Side-chain changes in a minibinder against a Thermoprotei clan AA aspartic protease

The target was a clan AA aspartic protease of the AF_0612 family from Thermoprotei, possibly a single domain of it. The site combined strands and loops, with hydrophobic side chains set among charged ones. Structures and binding outcomes were all predictions drawn from modelled interfaces, and none was measured.

Target sequence: MALRVRIRLRAGRREVETSALVNTGFESSAPDVAVPVEVARRLGLWPPKSARVVSADTGGGEVEMVYIEAGAEIEVEGRRASVNILVNPYIDEVLISDFLAGELGIVILDAKRGHWRFKDEETLRSSVEPQRWPRRG

Starting minibinder, 88 residues: MSREEEIEVAKKNVEEIKEILRELSKLVKDGIKVLALVDVLDENGEILDEENVAVMVPYDTPPVIRFVYGGFPVEIHFYAFEDRRRNI

In step 1, following E50M, the target was predicted to be bound less well than by the starting design. Glu50, on the binder's second strand, had formed a salt bridge with target Arg41 and a hydrogen bond with Trp46. Methionine instead lay against target Val37, Trp46 and Pro89, and the pose shifted. Binder Glu15 gained a salt bridge to target Arg136, but binder Ala80 lost its backbone pairing with target Val53. The new contacts apparently did not repay the losses, and the starting design remained the current lead.

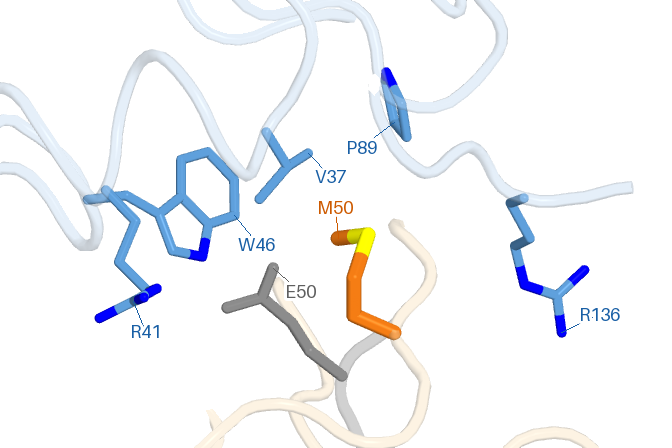
E50M is shown with the old side chain in gray, the new one in orange, and target Val37, Arg41, Trp46, Pro89 and Arg136 in blue. Dashes in these pictures mark polar contacts in a single prediction; the description keeps to bonds found in a majority of the models.

In step 2, E51D was strongly beneficial for predicted binding. Glu51, also on the binder's second strand, had made no consistent contact, whereas aspartate rested against target Arg136 and formed a salt bridge with it. Since the charge was unchanged, the shorter side chain probably held the carboxylate in a better place. This variant became the current lead.

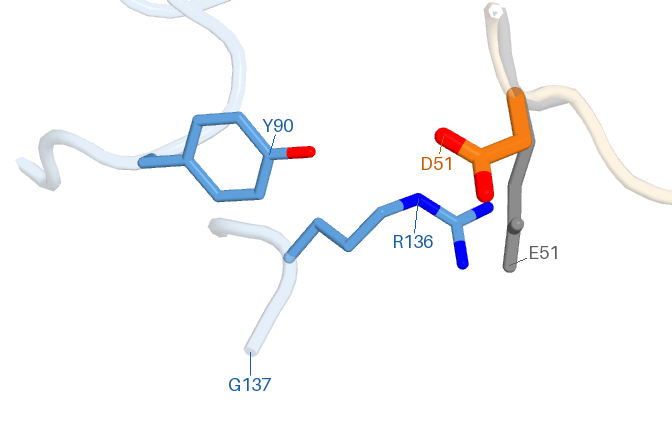
E51D is shown near target Tyr90, Arg136 and Gly137.

In step 3, introducing F81S sharply lowered predicted affinity. Phe81, in a binder loop, had covered target Val53 and Glu64, while serine offered only a hydrogen bond to Glu64. Neighbouring contacts also went, including the backbone pairing of binder Ala80 with target Val53. The ring therefore seemed both to bury surface and to steady this segment, and it was retained.

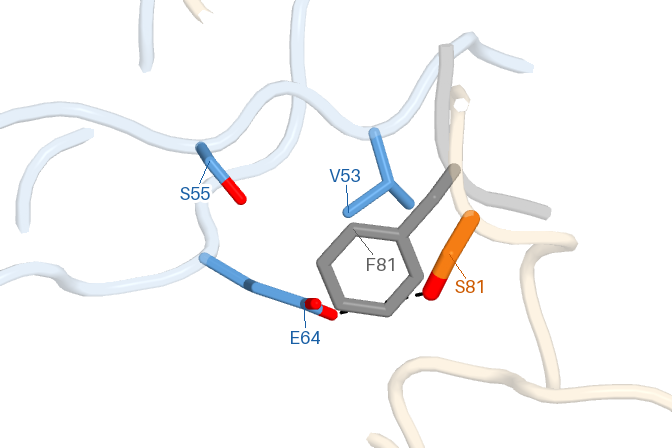
F81S is shown with target Val53, Ser55 and Glu64.

In step 4, the prediction for L35H was a large fall in binding. Leu35, on the binder's first strand, had touched the same target pair, Val53 and Glu64. The histidine variant could not be placed reliably on the target and was dropped. A polar ring may have been a poor substitute for an aliphatic group beside the valine.

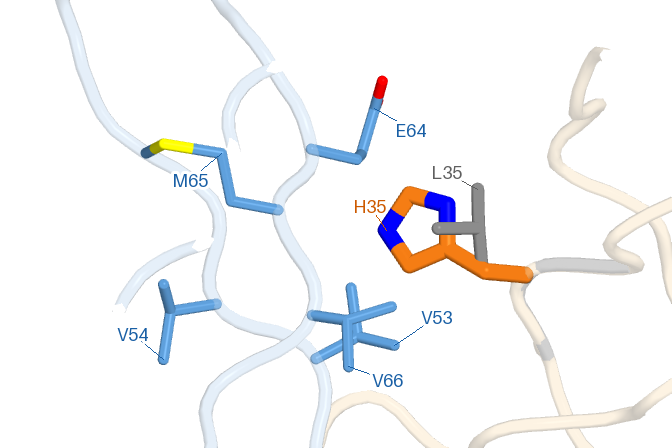
L35H is laid onto the earlier design's pose, beside target Val53, Glu64 and Val66.

In step 5, D39Q, A80P and R86Y, applied together, were predicted to be beneficial. Gln39, on the binder's first strand, settled against target Pro47, which aspartate had only grazed. Pro80, on the fourth strand, kept the backbone bond to target Val53 and added contact with Arg52. On the fifth strand, Tyr86 replaced arginine's salt bridge to target Asp32 with a hydrogen bond. It left target Tyr67 but reached Phe26, Ala56 and Leu86, a nonpolar surface suited to an aromatic ring, and its backbone paired with Asp57 as well as Ser55. No change could be credited alone, and all three entered the current lead.

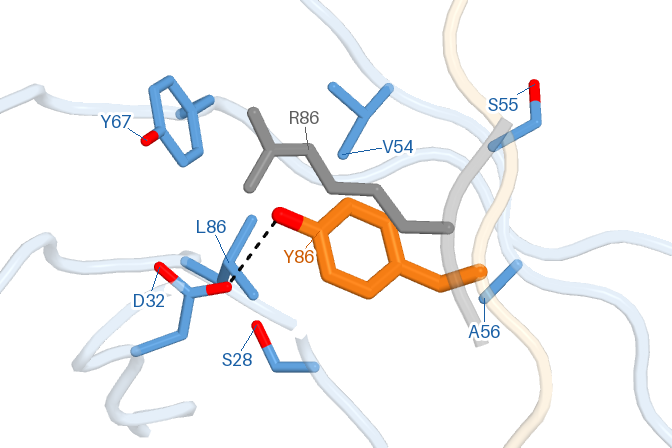
R86Y is shown among target Asp32, Val54, Ser55, Ala56, Tyr67 and Leu86.

In step 6, when E82V was put into the binder, predicted affinity held about level. This loop position kept its backbone hydrogen bond to target Val53, an interaction that needs no particular side chain. Valine added contact with target Arg52 to no clear benefit and was not adopted.

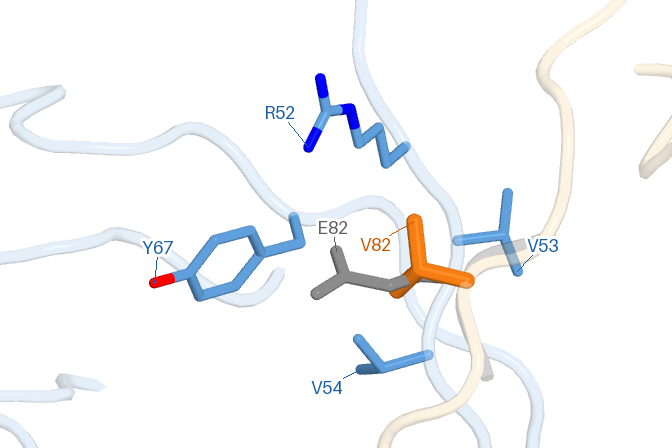
E82V is shown with target Arg52, Val53, Val54 and Tyr67.

In step 7, following I47V, the target was predicted to be bound better than by the current lead. At this binder loop position, both isoleucine and valine only brushed target Arg41, so the local contacts did not explain the gain. Elsewhere, binder Arg84 came to rest on target Tyr67. Val47 was carried forward.

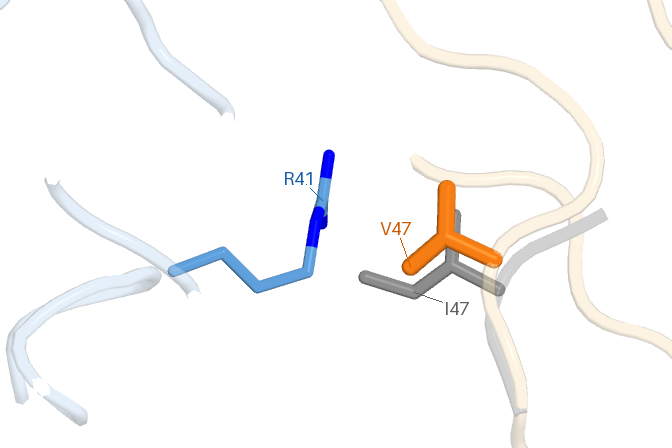
I47V is shown near target Arg41.

In step 8, the combination of L35V, E82Q and N87L was detrimental to predicted binding. Binder Val35 still met target Val53 and Glu64. Binder Gln82 added contact with target Arg52, and positions 82 and 87 kept their backbone bonds, but binder Arg84 lost target Tyr67. The smaller valine may have filled its space less well, although its effect was not isolated. None of these changes was kept.

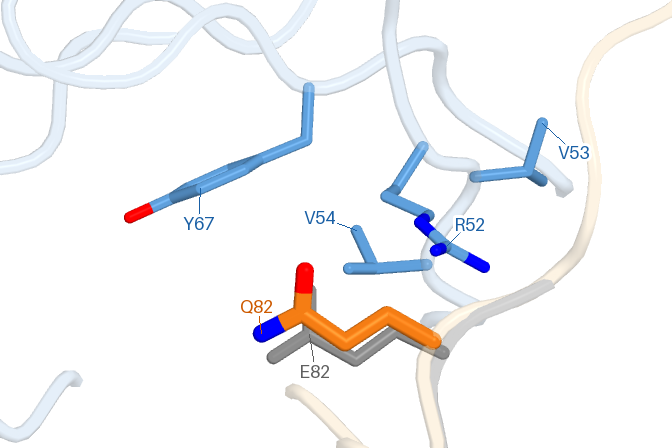
E82Q is shown with target Arg52, Val53, Val54 and Tyr67.

In step 9, introducing E82V, now alongside Val47, left predicted affinity about the same. Valine again touched target Arg52 and preserved the backbone bond to Val53, while binder Arg85 gained contact with target Ser55. The charge at position 82 appeared dispensable, and the current lead stood.

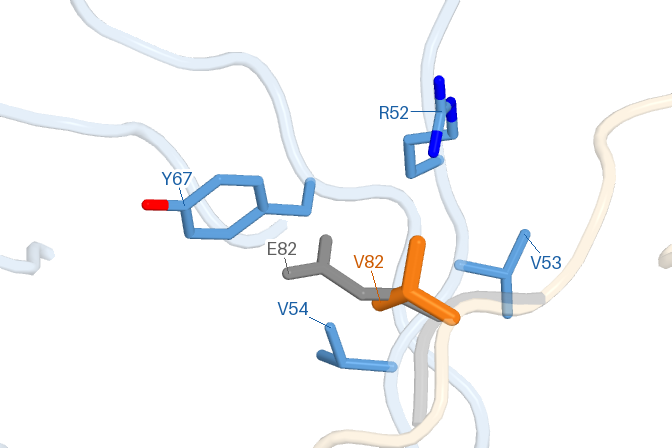
E82V is shown beside target Arg52, Val53, Val54 and Tyr67.

In step 10, the prediction for N87Q was essentially flat. Asn87, on the binder's fifth strand, had paired with the backbone of target Glu27, whereas glutamine merely skimmed target Phe26. That hydrogen bond seemed to contribute little. The change was not kept.

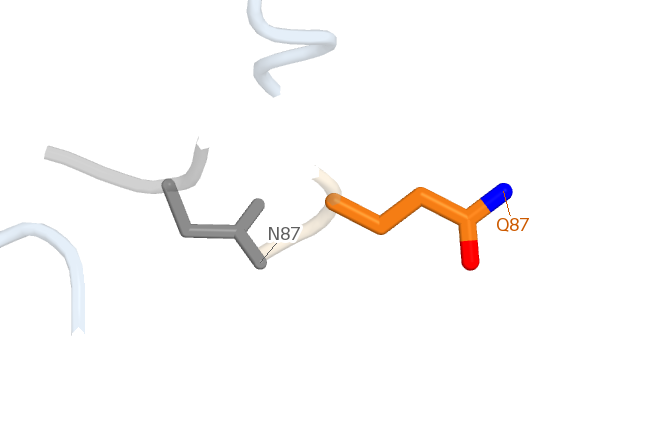
N87Q is shown with the old binder laid onto the new pose and no target residue close enough to draw.

In step 11, L35V, A54R and I88L, applied together, were predicted to be detrimental. Arg54, on the binder's second strand, formed salt bridges with target Glu62 and Glu64, where alanine had made almost no contact. The binder's terminal Leu88 kept isoleucine's partners and added target Thr58, while binder Val35 still met target Val53 and Glu64. Extra contacts thus did not ensure a better result, and the variant was dropped. L35V was shared with step 8, making it a plausible but unproven cause.

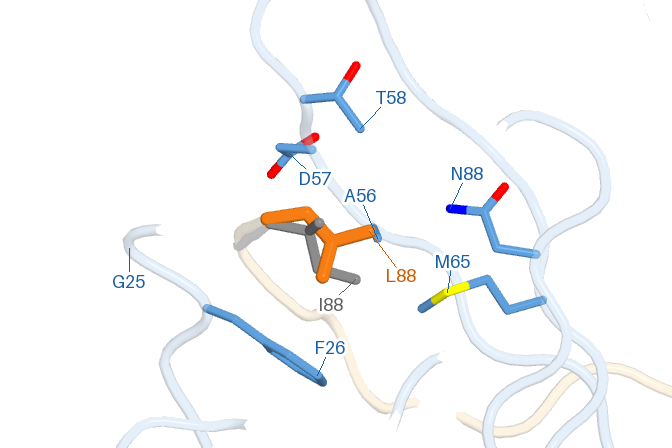
I88L is shown among target Phe26, Ala56, Asp57, Thr58 and Met65.

In step 12, when H77Y was put into the binder's fourth strand, predicted affinity was little changed. Either ring lay against target Pro47, suggesting that histidine already supplied enough flat surface. Binder Glu50 and Tyr79 gained packing against target Trp46 and Val53 respectively, while binder Arg84 lost target Tyr67. Histidine stayed.

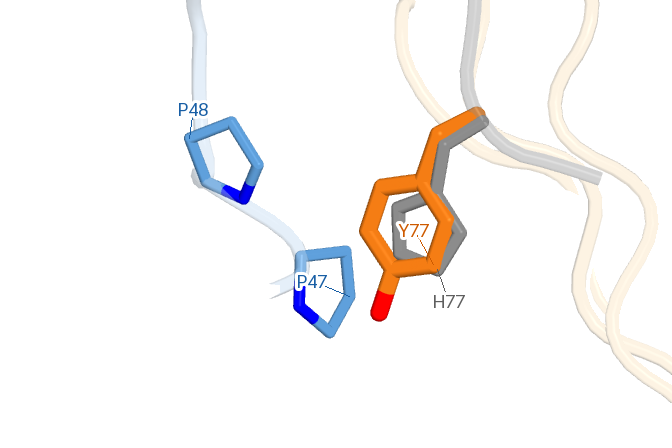
H77Y is shown with target Pro47 and Pro48.

In step 13, following E50V, D51E and Y86Q, the target was predicted to be bound far less well, and no dependable pose emerged. The changes removed the carboxylate that had paired with target Arg41, reversed step 2 beside target Arg136, and took away the ring lying on target Val54, Ala56 and Leu86. Any of these could have contributed, and all were discarded.

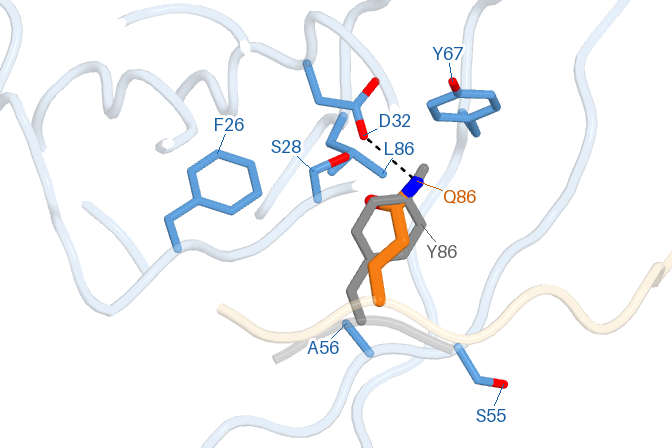
Y86Q is shown with target Phe26, Asp32, Ala56, Tyr67 and Leu86.

In step 14, N52D was roughly neutral for predicted binding. Asn52, on the binder's second strand, had scarcely reached target Pro89, and aspartate formed a salt bridge with target Arg136. However, binder Asp49 and Glu50 lost their bonds to that arginine, and binder Asn87 lost its bond to target Glu27. The arginine seemed to have exchanged partners without net gain, and the current lead was unchanged.

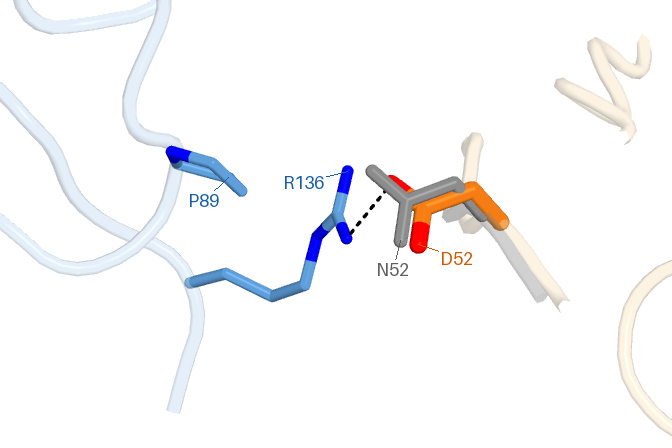
N52D is shown near target Pro89 and Arg136.

In step 15, introducing P80E kept predicted affinity about where it was. Glutamate traded proline's packing against target Arg52 for a salt bridge, and the backbone bond to Val53 persisted. Either way of engaging the arginine appeared adequate. Proline was retained.

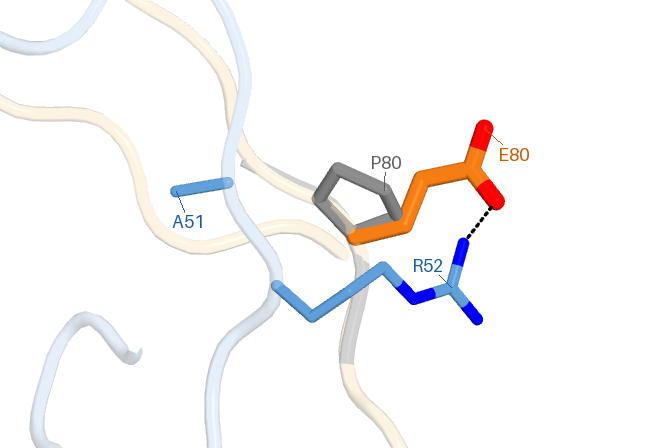
P80E is shown with target Ala51 and Arg52.

In step 16, the prediction for E50Q, P80G and F81I was a steep drop in binding, with the binder's placement uncertain. Glutamine lacked the charge that had engaged target Arg41, glycine replaced a rigid residue beside target Arg52, and isoleucine removed the ring over target Val53 and Glu64. Their effects could not be separated, and the set was dropped.

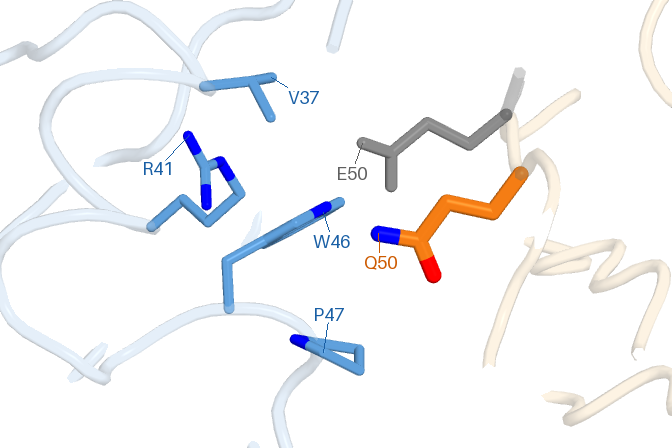
E50Q is shown with target Val37, Arg41, Trp46 and Pro47.

In step 17, N87H, applied to the current lead, was predicted to be about neutral. Histidine preserved the backbone bond to target Glu27 without adding a side-chain contact, and binder Tyr79 lost touch with target Val66. The change was not adopted.

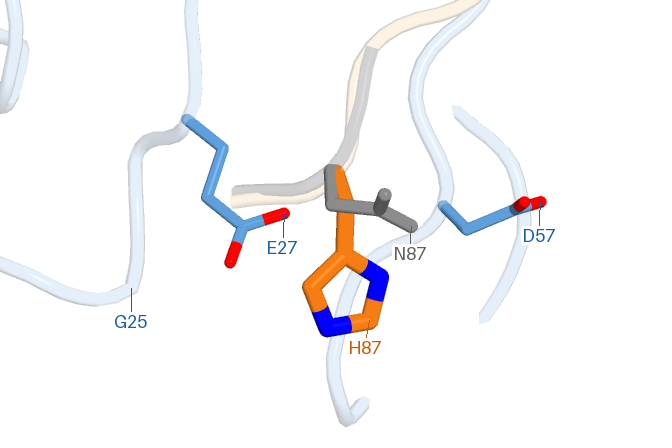
N87H is shown near target Gly25, Glu27 and Asp57.

In step 18, when N87R was put into the binder, predicted affinity again held roughly steady. Arginine kept the backbone bond to target Glu27 and added a salt bridge with it, while binder Tyr79 lost target Val66. Competition from water may have limited the value of that ion pair. Asparagine remained.

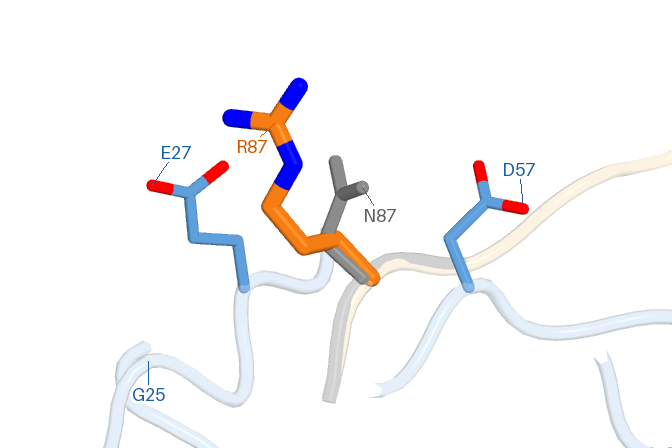
N87R is shown near target Gly25, Glu27 and Asp57.

In step 19, following E50V, the target was predicted to be bound much more weakly, and the variant, which had no reliable pose, was dropped. Valine could supply neither glutamate's salt bridge to target Arg41 nor its hydrogen bond to Trp46. This change alone was enough for a loss like that in step 13. Together with E50M, it suggested that the position depended on those polar interactions.

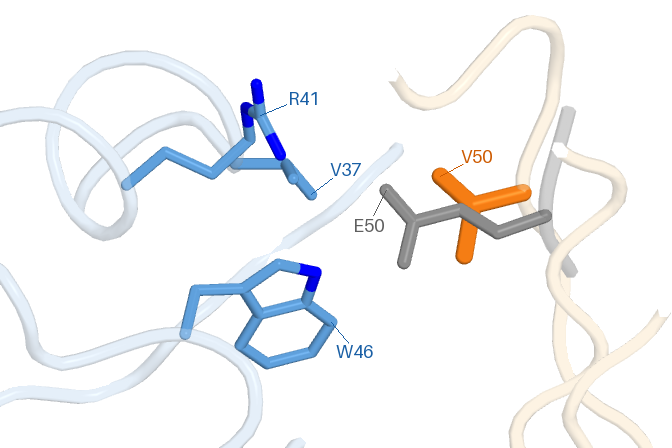
E50V is shown with target Val37, Arg41 and Trp46.

The best design overall was that of step 7, which carried D39Q, I47V, E51D, A80P and R86Y. It was predicted to bind far better than the starting design, and its interface was modelled with confidence.

Final sequence: MSREEEIEVAKKNVEEIKEILRELSKLVKDGIKVLALVQVLDENGEVLDEDNVAVMVPYDTPPVIRFVYGGFPVEIHFYPFEDRRYNI

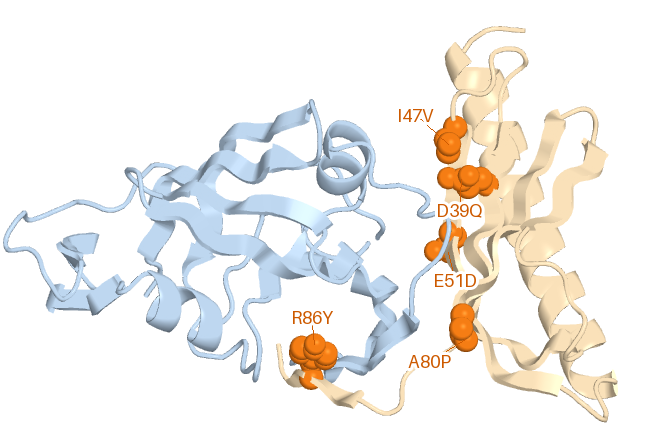
The whole final complex is shown with the target in pale blue, the binder in pale orange, and side chains that differ from the start as orange spheres.

Overall, the predictions favored precisely placed acids on the binder's second strand: glutamate at 50 for target Arg41 and Trp46, and the shorter aspartate at 51 for target Arg136. They also favored substantial hydrophobic side chains, binder Leu35 and Phe81, over target Val53 and Glu64. Backbone pairing ran from binder positions 80, 82, 86 and 88 to target Val53, Ser55 and Asp57. Binder Gln39, Pro80 and Tyr86 were favored as a group, and Val47 helped for no evident local reason.

Binder positions 52, 77, 80, 82 and 87 tolerated the single changes tried, but new salt bridges or packing there brought no clear predicted gain. The changes to avoid were nonpolar residues at 50, serine at 81 and histidine at 35. Valine at 35 was also suspect, although it appeared only in combinations.